The target is the chloroplast outer envelope pore protein 21 of Pentapetalae: METSLRYGGDSKALKIHAKEKLRIDTNTFFQVRGGLDTKTGQPSSGSALIRHFYPNFSATLGVGVRYDKQDSVGVRYAKNDKLRYTVLAKKTFPVTNDGLVNFKIKGGCDVDQDFKEWKSRGGAEFSWNVFNFQKDQDVRLRIGYEAFEQVPYLQIRENNWTFNADYKGRWNVRYDL

The starting binder is a helical minibinder of 71 residues: MPEFVRRHLRAVESDDEMSDGLLQSEFEVREAGRRGELSPEEVESLLRMLREAYASSQREARRIVREAAKQ

The two are predicted to dock like this:
């Protein structure tokens, strides 16, 4: 189980977030997420997804449900203020042989449960990872563009700290426990 | 074996997609074994490490991979 503390500029609330993954098959897993707003005591996010990884293509497809009410930045975490069916796809292109510098294309769609409305999301991102085996330090710089809202975004990670921000002034900070 | 770990286990560093990265690494370990680049014992050892990392938090998974890379 992966747990984190999160804080963002819109909600201005500390959130507790948890993710668990259950492997169903060699390249198929079930992923559950939940986030709790500690100020209001109400759920801030949640999802349940079945995901399949295609290693020959470095690609992923996923289906399930998601909800993400607060402090969303980027393609994967686009705001979704009610529980919707979701599909997602991602493909990774390694730039360096070790893949620490890579390019990703991401897409997805959130569909209302009555199937009458939907919201598309998608874009591309470039990631630069530096990993220092001797000092137990890793750093990531990621820049991306969400194509449907037309919003550039940024991620910086150092070890357990992650900062996300976009050009519309949305931001969040995460600390992995 | 440490060079293989450093070259092929990049995916543990993927923040939001660590599971995809670990699955990619498992595939690469199996392919290396099939090609004869790793012995069956080395393949099993690396797959055991990756399964442990998969079951762990991202912090612990990084620690597991880093220790393997130092050997």
């Amino acid at each position: 189980m992966e747990t984190s503390l999160r804080y963002g500029g819109d909600s201005k609330a500390l959130k507790i977030h948890a993710k668990e993954k259950l492997r169903i098959d060699t390249n198929t897993f079930f992923q559950v997420r939940g986030g709790l707003d500690t100020k209001t005591g109400q759920p801030s996010s949640g999802s349940a997804l079945i995901r399949h990884f295609y290693p020959n293509f470095s690609a992923t497809l996923g289906v399930g449900v998601r909800y993400d009410k607060q402090d969303s930045v980027g393609v994967r975490y686009a705001k979704n203020d009610k529980l919707r069916y979701t599909v997602l796809a991602k493909k990774t292109f390694p730039v360096t042989n070790d893949g620490l510098v890579n390019f990703k294309i991401k897409g997805g769609c959130d569909v209302d449960q009555d199937f009458k409305e939907w919201k598309s999301r998608g874009g591309a991102e470039f990631s630069w990872n530096v990993f220092n085996f001797q000092k137990d330090q890793d750093v990531r710089l990621r820049i991306g563009y969400e194509a449907f809202e037309q919003v550039p975004y940024l991620q910086i990670r150092e070890n357990n700290w992650t900062f996300n921000a976009d050009y519309k002034g949305r931001w969040n900070v995460r600390y992995d426990l | 074996m440490p060079e293989f770990v450093r070259r092929h286990l990049r995916a543990v560093e993927s923040d939001d997609e660590m599971s995809d990265g670990l699955l990619q690494s498992e595939f690469e370990v199996r392919e290396a074994g099939r090609r004869g680049e790793l012995s069956p014992e080395e393949v099993e050892s690396l797959l055991r490490m990756l399964r442990e990392a998969y079951a762990s938090s991202q912090r612990e998974a990084r620690r597991i991979v880093r220790e393997a890379a130092k050997q």

The site lies mostly on the target's strands. It mixes basic side chains, including Lys21, Arg23, Arg51 and Lys90, with nonpolar ones such as Phe29 and Phe53, joined from the loops by Pro55 and Phe133. All structures and outcomes here are computed, and none comes from an assay.

## Step 1: Tyr54

With phenylalanine in place of binder Tyr54, predicted binding is far stronger than that of the start. Both rings lie against target Lys21 and Arg23, but phenylalanine also meets target Phe29. Dropping the hydroxyl may suit that nonpolar neighbor, although contacts shift elsewhere too. The change is kept.

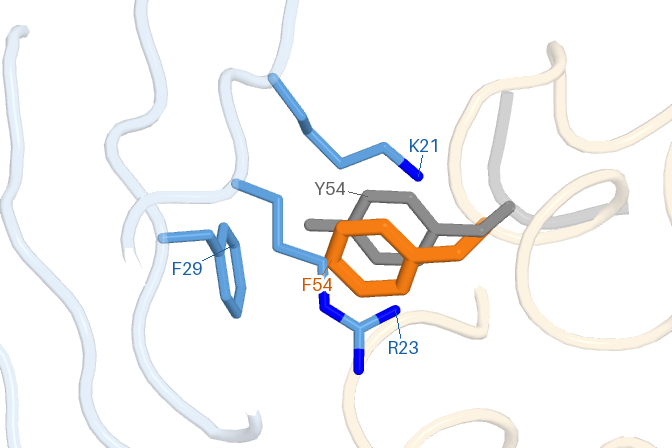
Phenylalanine (orange) in place of binder Tyr54 (gray), with target Lys21, Arg23 and Phe29 (blue). Each close-up shows one of several predicted models, with close polar atoms joined by dashes; the discussion ignores those that don't recur across predictions.

## Step 2: Arg62

Once histidine stands in place of Arg62, binding is expected to stay level with the best design so far. Histidine still touches target Phe131 but loses the salt bridge to target Asp138. A new bridge from binder Arg59 to target Asp136 may compensate. Arg62 stays.

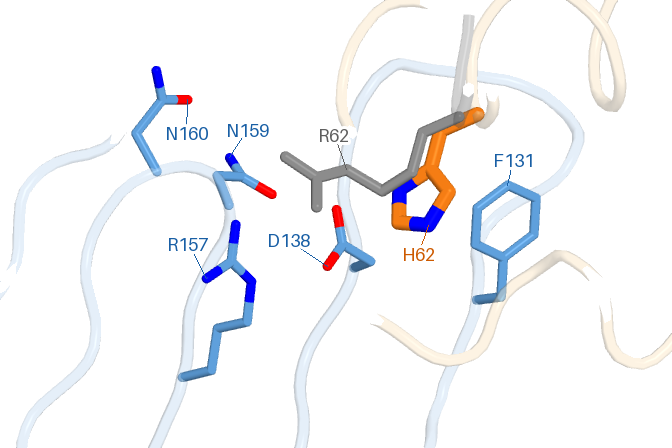
Histidine in place of Arg62, with target Phe131, Asp138 and Asn160.

## Step 3: Glu17

When aspartate is introduced in place of Glu17, predicted binding holds steady. The loop glutamate has no lasting partner, whereas aspartate pairs with target Arg33, Arg51 and Arg76. Why these salt bridges bring no gain is unclear, and the change is set aside.

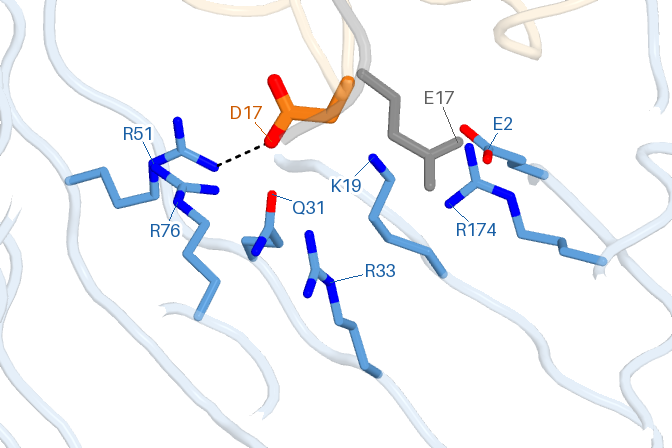
Aspartate in place of Glu17, with target Arg33, Arg51 and Arg76.

## Step 4: Arg10, Asp20 and Ser57

Putting phenylalanine in place of Arg10, tyrosine in place of Asp20 and histidine in place of Ser57 shifts predicted binding unfavorably. Position 10 loses its salt bridge to target Asp98, and position 20 loses those to target Arg51 and Lys90. Histidine, like serine, rests against target Glu2. The added ring packing probably cannot repay the lost charge pairs, and none of the changes is kept.

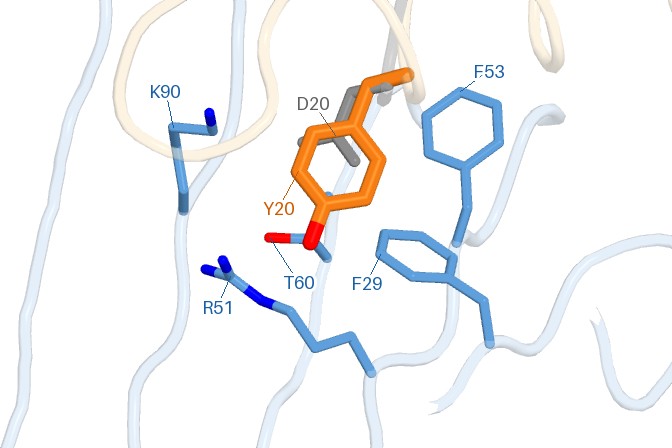
Tyrosine in place of Asp20, with target Phe29, Arg51, Phe53 and Lys90.

## Step 5: Asp20, Phe27 and Gln58

If phenylalanine goes in place of Asp20, valine in place of Phe27 and serine in place of Gln58, the best design so far is predicted to remain the better binder. Valine still touches target Pro55, and serine hydrogen-bonds to target Glu2. Position 20 again loses its salt bridges, a plausible cause, though not an isolated one.

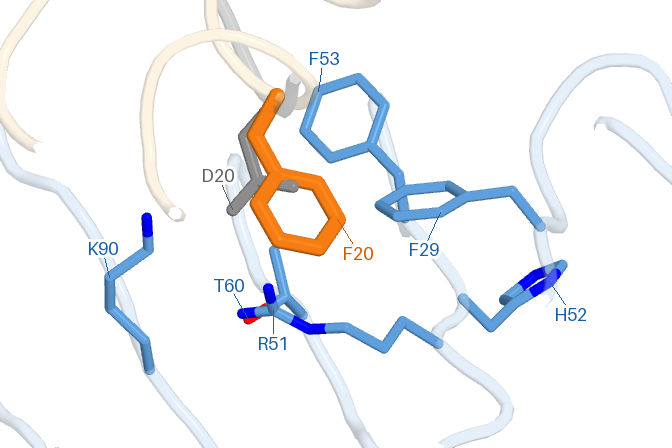
Phenylalanine in place of Asp20, with target Arg51, Phe53 and Lys90.

## Step 6: Glu13, Glu17 and Gln24

This variant has glutamine in place of Glu13, tryptophan in place of Glu17 and tyrosine in place of Gln24, and its modelled binding is weaker than that of the best design so far. Tryptophan reaches target Arg51 and Leu88. However, position 13 loses its salt bridge to target Arg140, and position 24 its hydrogen bonds to target Ser58 and the Pro55 backbone. These losses may outweigh the new packing, and the variant is dropped.

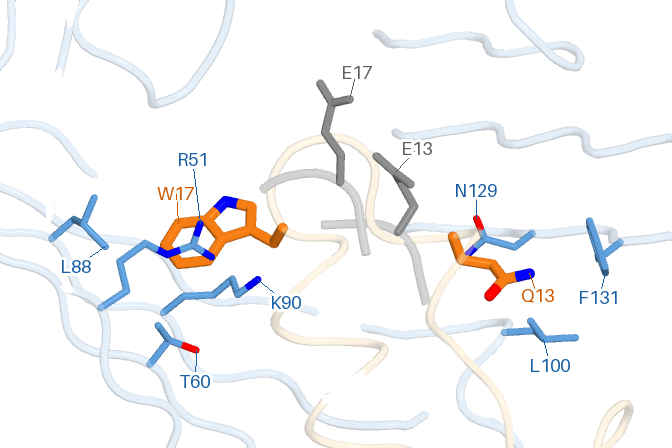
Glutamine in place of Glu13 and tryptophan in place of Glu17, with target Arg51, Leu88 and Phe131.

## Step 7: Asp16, Glu17 and Gln58

With phenylalanine in place of Asp16, serine in place of Glu17 and methionine in place of Gln58, binding is expected to fall far below that of the best design so far. The variant cannot be placed reliably on the target, so its contacts are unknown. Removing two acids, including Asp16 with its bridge to target Arg51, may hurt at this basic site. Nothing is kept.

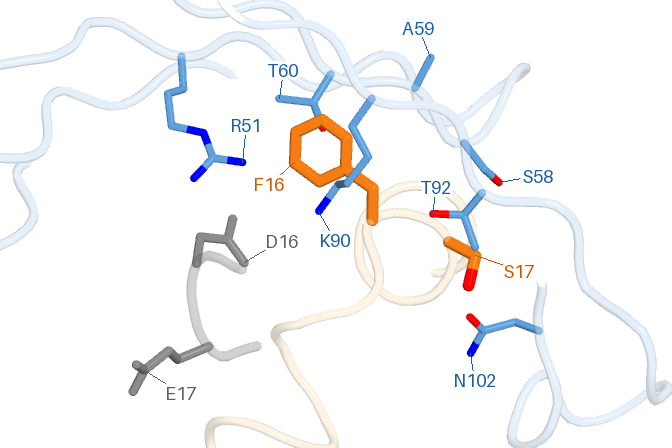
Phenylalanine in place of Asp16 and serine in place of Glu17, laid onto the earlier design's pose near target Arg51 and Lys90.

## Step 8: Glu13, Glu17 and Ala69

When leucine is introduced in place of Glu13, aspartate in place of Glu17 and leucine in place of Ala69, predicted binding improves greatly. Leu13 trades a salt bridge for packing against target Phe131 and Asp138, while its backbone hydrogen-bonds to target Arg140 and Arg157. Asp17 pairs with target Arg51. Leu69 spans target Phe131 and Phe133, where alanine reaches only the latter.

Covering these rings with nonpolar side chains is a likely benefit, especially as Asp17 alone is neutral in step 3. Still, the binder also shifts on the target, and no single change can take the credit. All three are carried forward.

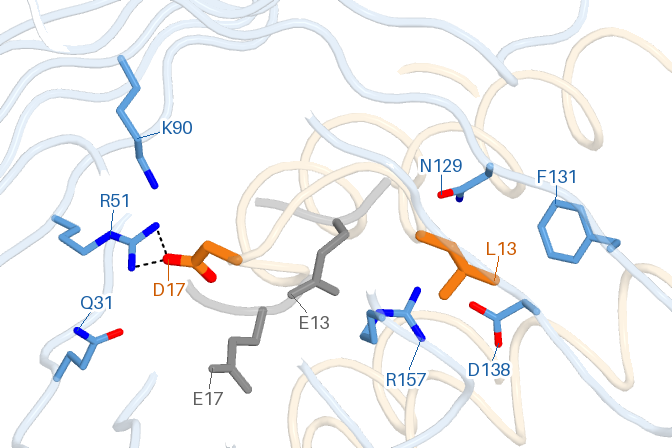
Leucine in place of Glu13 and aspartate in place of Glu17, with target Arg51, Phe131 and Asp138.

## Step 9: Leu13

Valine in place of Leu13 lowers predicted binding. It still meets target Phe131, but loses the contact with target Asp138 and the backbone hydrogen bonds to target Arg140 and Arg157. The shorter, beta-branched side chain seems to fit less well, so leucine stays.

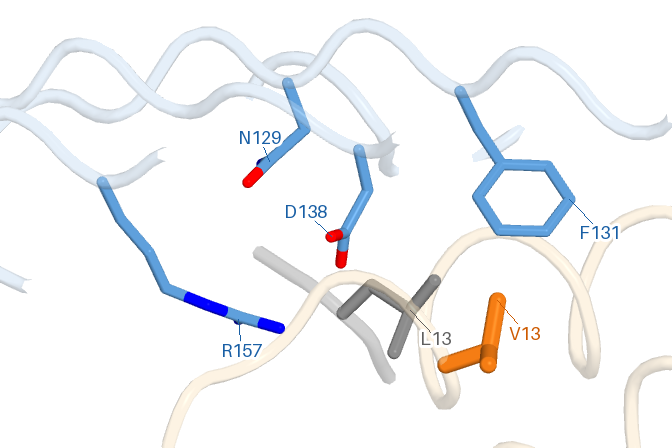
Valine in place of Leu13, with target Phe131, Asp138 and Arg157.

## Step 10: Arg59

If valine goes in place of Arg59, the variant is predicted to match the best design so far. Hydrogen bonds to target Tyr175 and Asp176 disappear, leaving valine nestled against target Asp176 and Leu177. Those bonds appear dispensable, but the change is not adopted.

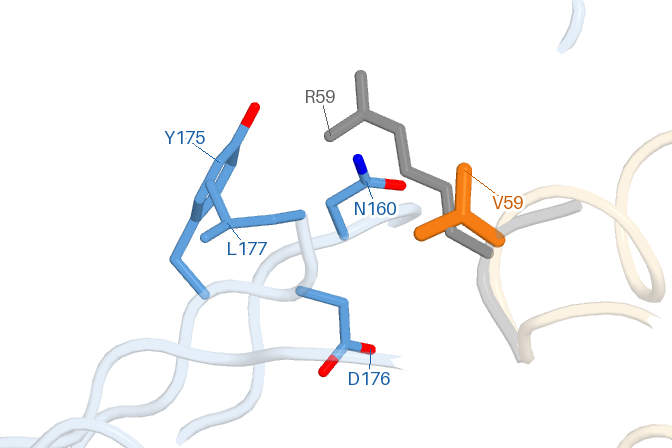
Valine in place of Arg59, with target Tyr175, Asp176 and Leu177.

## Step 11: Leu13, Phe27 and Phe54

Here the variant carries phenylalanine in place of Leu13, isoleucine in place of Phe27 and valine in place of Phe54, and its computed binding is weaker than that of the best design so far. Position 13 keeps its packing but loses its backbone bond to target Arg157. Isoleucine still touches target Pro55, while the small valine no longer lies along target Lys21 and Arg23. Any of the three could contribute, and all are dropped.

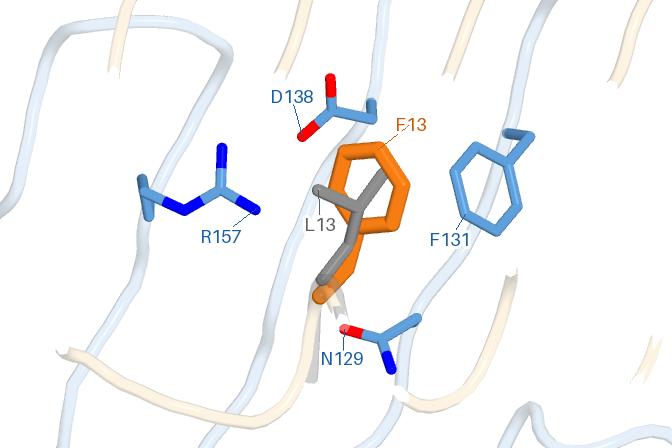
Phenylalanine in place of Leu13, with target Phe131, Asp138 and Arg157.

## Step 12: Asp16

Once tryptophan stands in place of Asp16, binding is expected to stay level. Salt bridges to target Arg140 and Arg142 give way to packing against target Arg142, Gln155 and Asn164. The broad ring may make up for the missing charge. Asp16 stays.

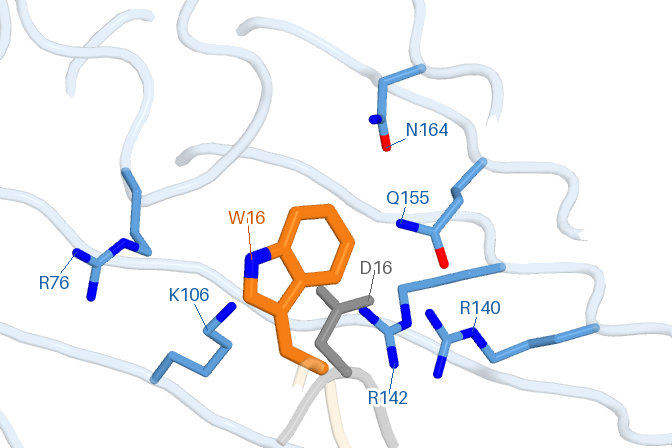
Tryptophan in place of Asp16, with target Arg140, Arg142, Gln155 and Asn164.

## Step 13: Phe27

When isoleucine alone is introduced in place of Phe27, predicted binding declines sharply. It keeps contact with target Pro55 and adds target Phe53, so local packing does not explain the fall. Hydrogen bonds vanish elsewhere, including that from binder Gln24 to the target's Pro55 backbone, suggesting that a beta-branched residue seats the second helix differently. Phe27 stays.

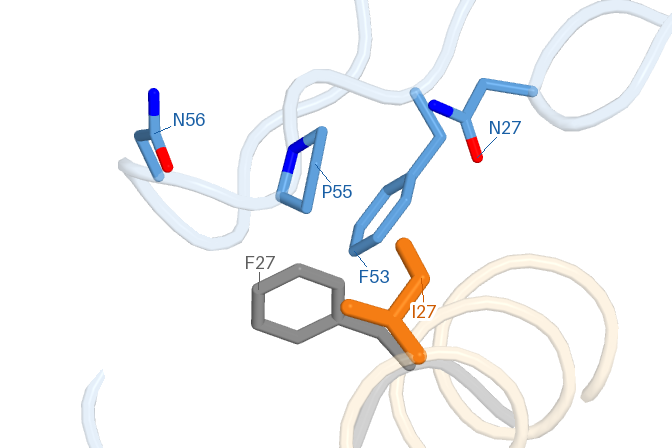
Isoleucine in place of Phe27, with target Phe53 and Pro55.

## Step 14: Ser19

Valine in place of Ser19 leaves predicted binding where it was. A hydrogen bond to target Lys21 becomes a packing contact, and target Phe29 remains a neighbor. The exchange looks even, and serine is retained.

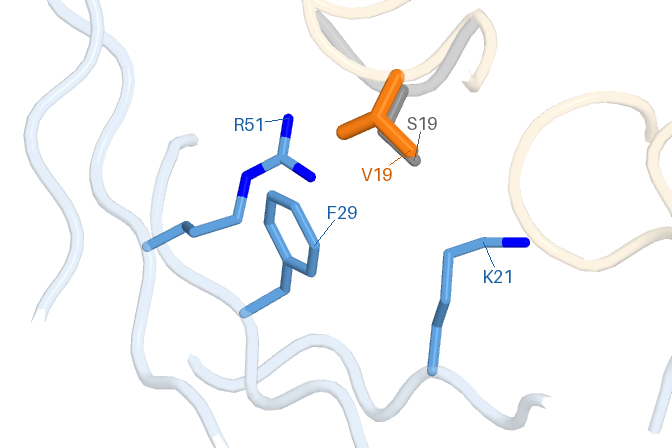
Valine in place of Ser19, with target Lys21 and Phe29.

## Step 15: Phe54

If tyrosine returns in place of Phe54, the variant is expected to match the best design so far. The ring leaves target Phe29 but stays against target Lys21 and Arg23. The large effect in step 1 therefore seems to depend on the surrounding design, and the Phe29 contact alone cannot explain it. Phenylalanine stays.

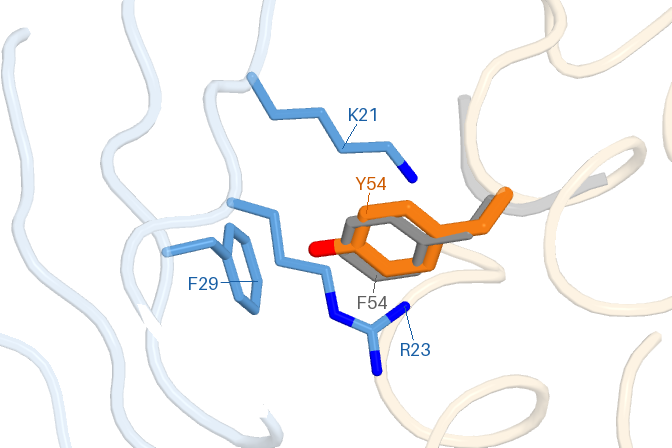
Tyrosine in place of Phe54, with target Lys21, Arg23 and Phe29.

## Step 16: Lys70

With arginine in place of Lys70, modelled binding is on par with that of the best design so far. Both long, basic side chains rest against target Phe133 and appear interchangeable. Lysine is retained.

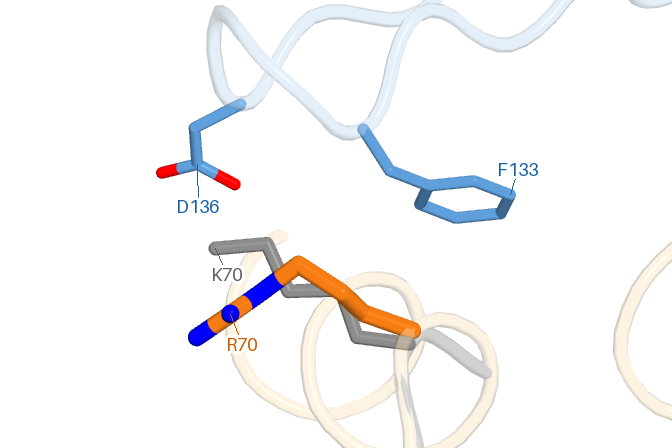
Arginine in place of Lys70, with target Phe133 and Asp136.

## Step 17: Asp16

Once proline stands in place of Asp16, binding is expected to hold level. Proline touches target Arg140 and Arg142 without forming salt bridges, and a stiffer loop may offset that loss. The change is not kept.

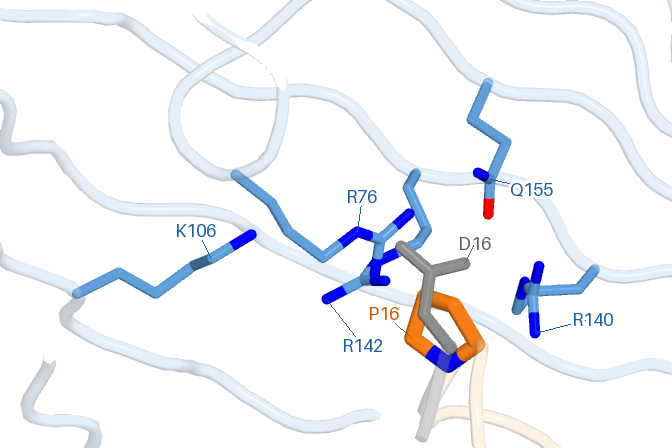
Proline in place of Asp16, with target Arg140, Arg142 and Gln155.

## What the predictions favor

The best design overall is that of step 8, with Leu13, Asp17, Phe54 and Leu69, and it is predicted to bind far better than the start: MPEFVRRHLRAVLSDDDMSDGLLQSEFEVREAGRRGELSPEEVESLLRMLREAFASSQREARRIVREALKQ

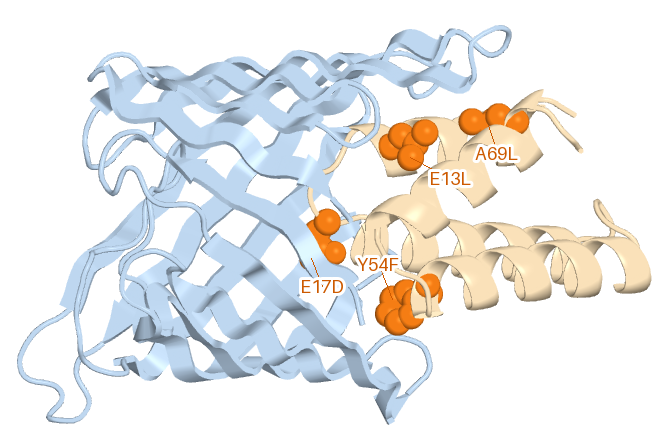
The final complex, with the target pale blue, the binder pale orange and the side chains that differ from the start as orange spheres.

The predictions favor nonpolar cover for target Phe131 and Phe133. At binder position 13, leucine does better than valine, while Leu69 is supported only in combination. Beside target Pro55 they favor phenylalanine at position 27, where isoleucine alone is very costly. An aromatic ring suits position 54, along target Lys21 and Arg23, with phenylalanine matching or beating tyrosine.

They also favor polar partners for the target's polar groups. Binder Asp20 pairs with target Arg51 and Lys90, and binder Gln24 hydrogen-bonds to target Pro55 and Ser58. Aromatic replacements at either position look best avoided, though the evidence comes from combined changes. The binder's acidic loop at positions 15 to 17 complements the basic strands and tolerates the single changes tried, but removing two acids together looks risky. Binder positions 19, 59, 62 and 70 accept the alternatives tried with little predicted effect.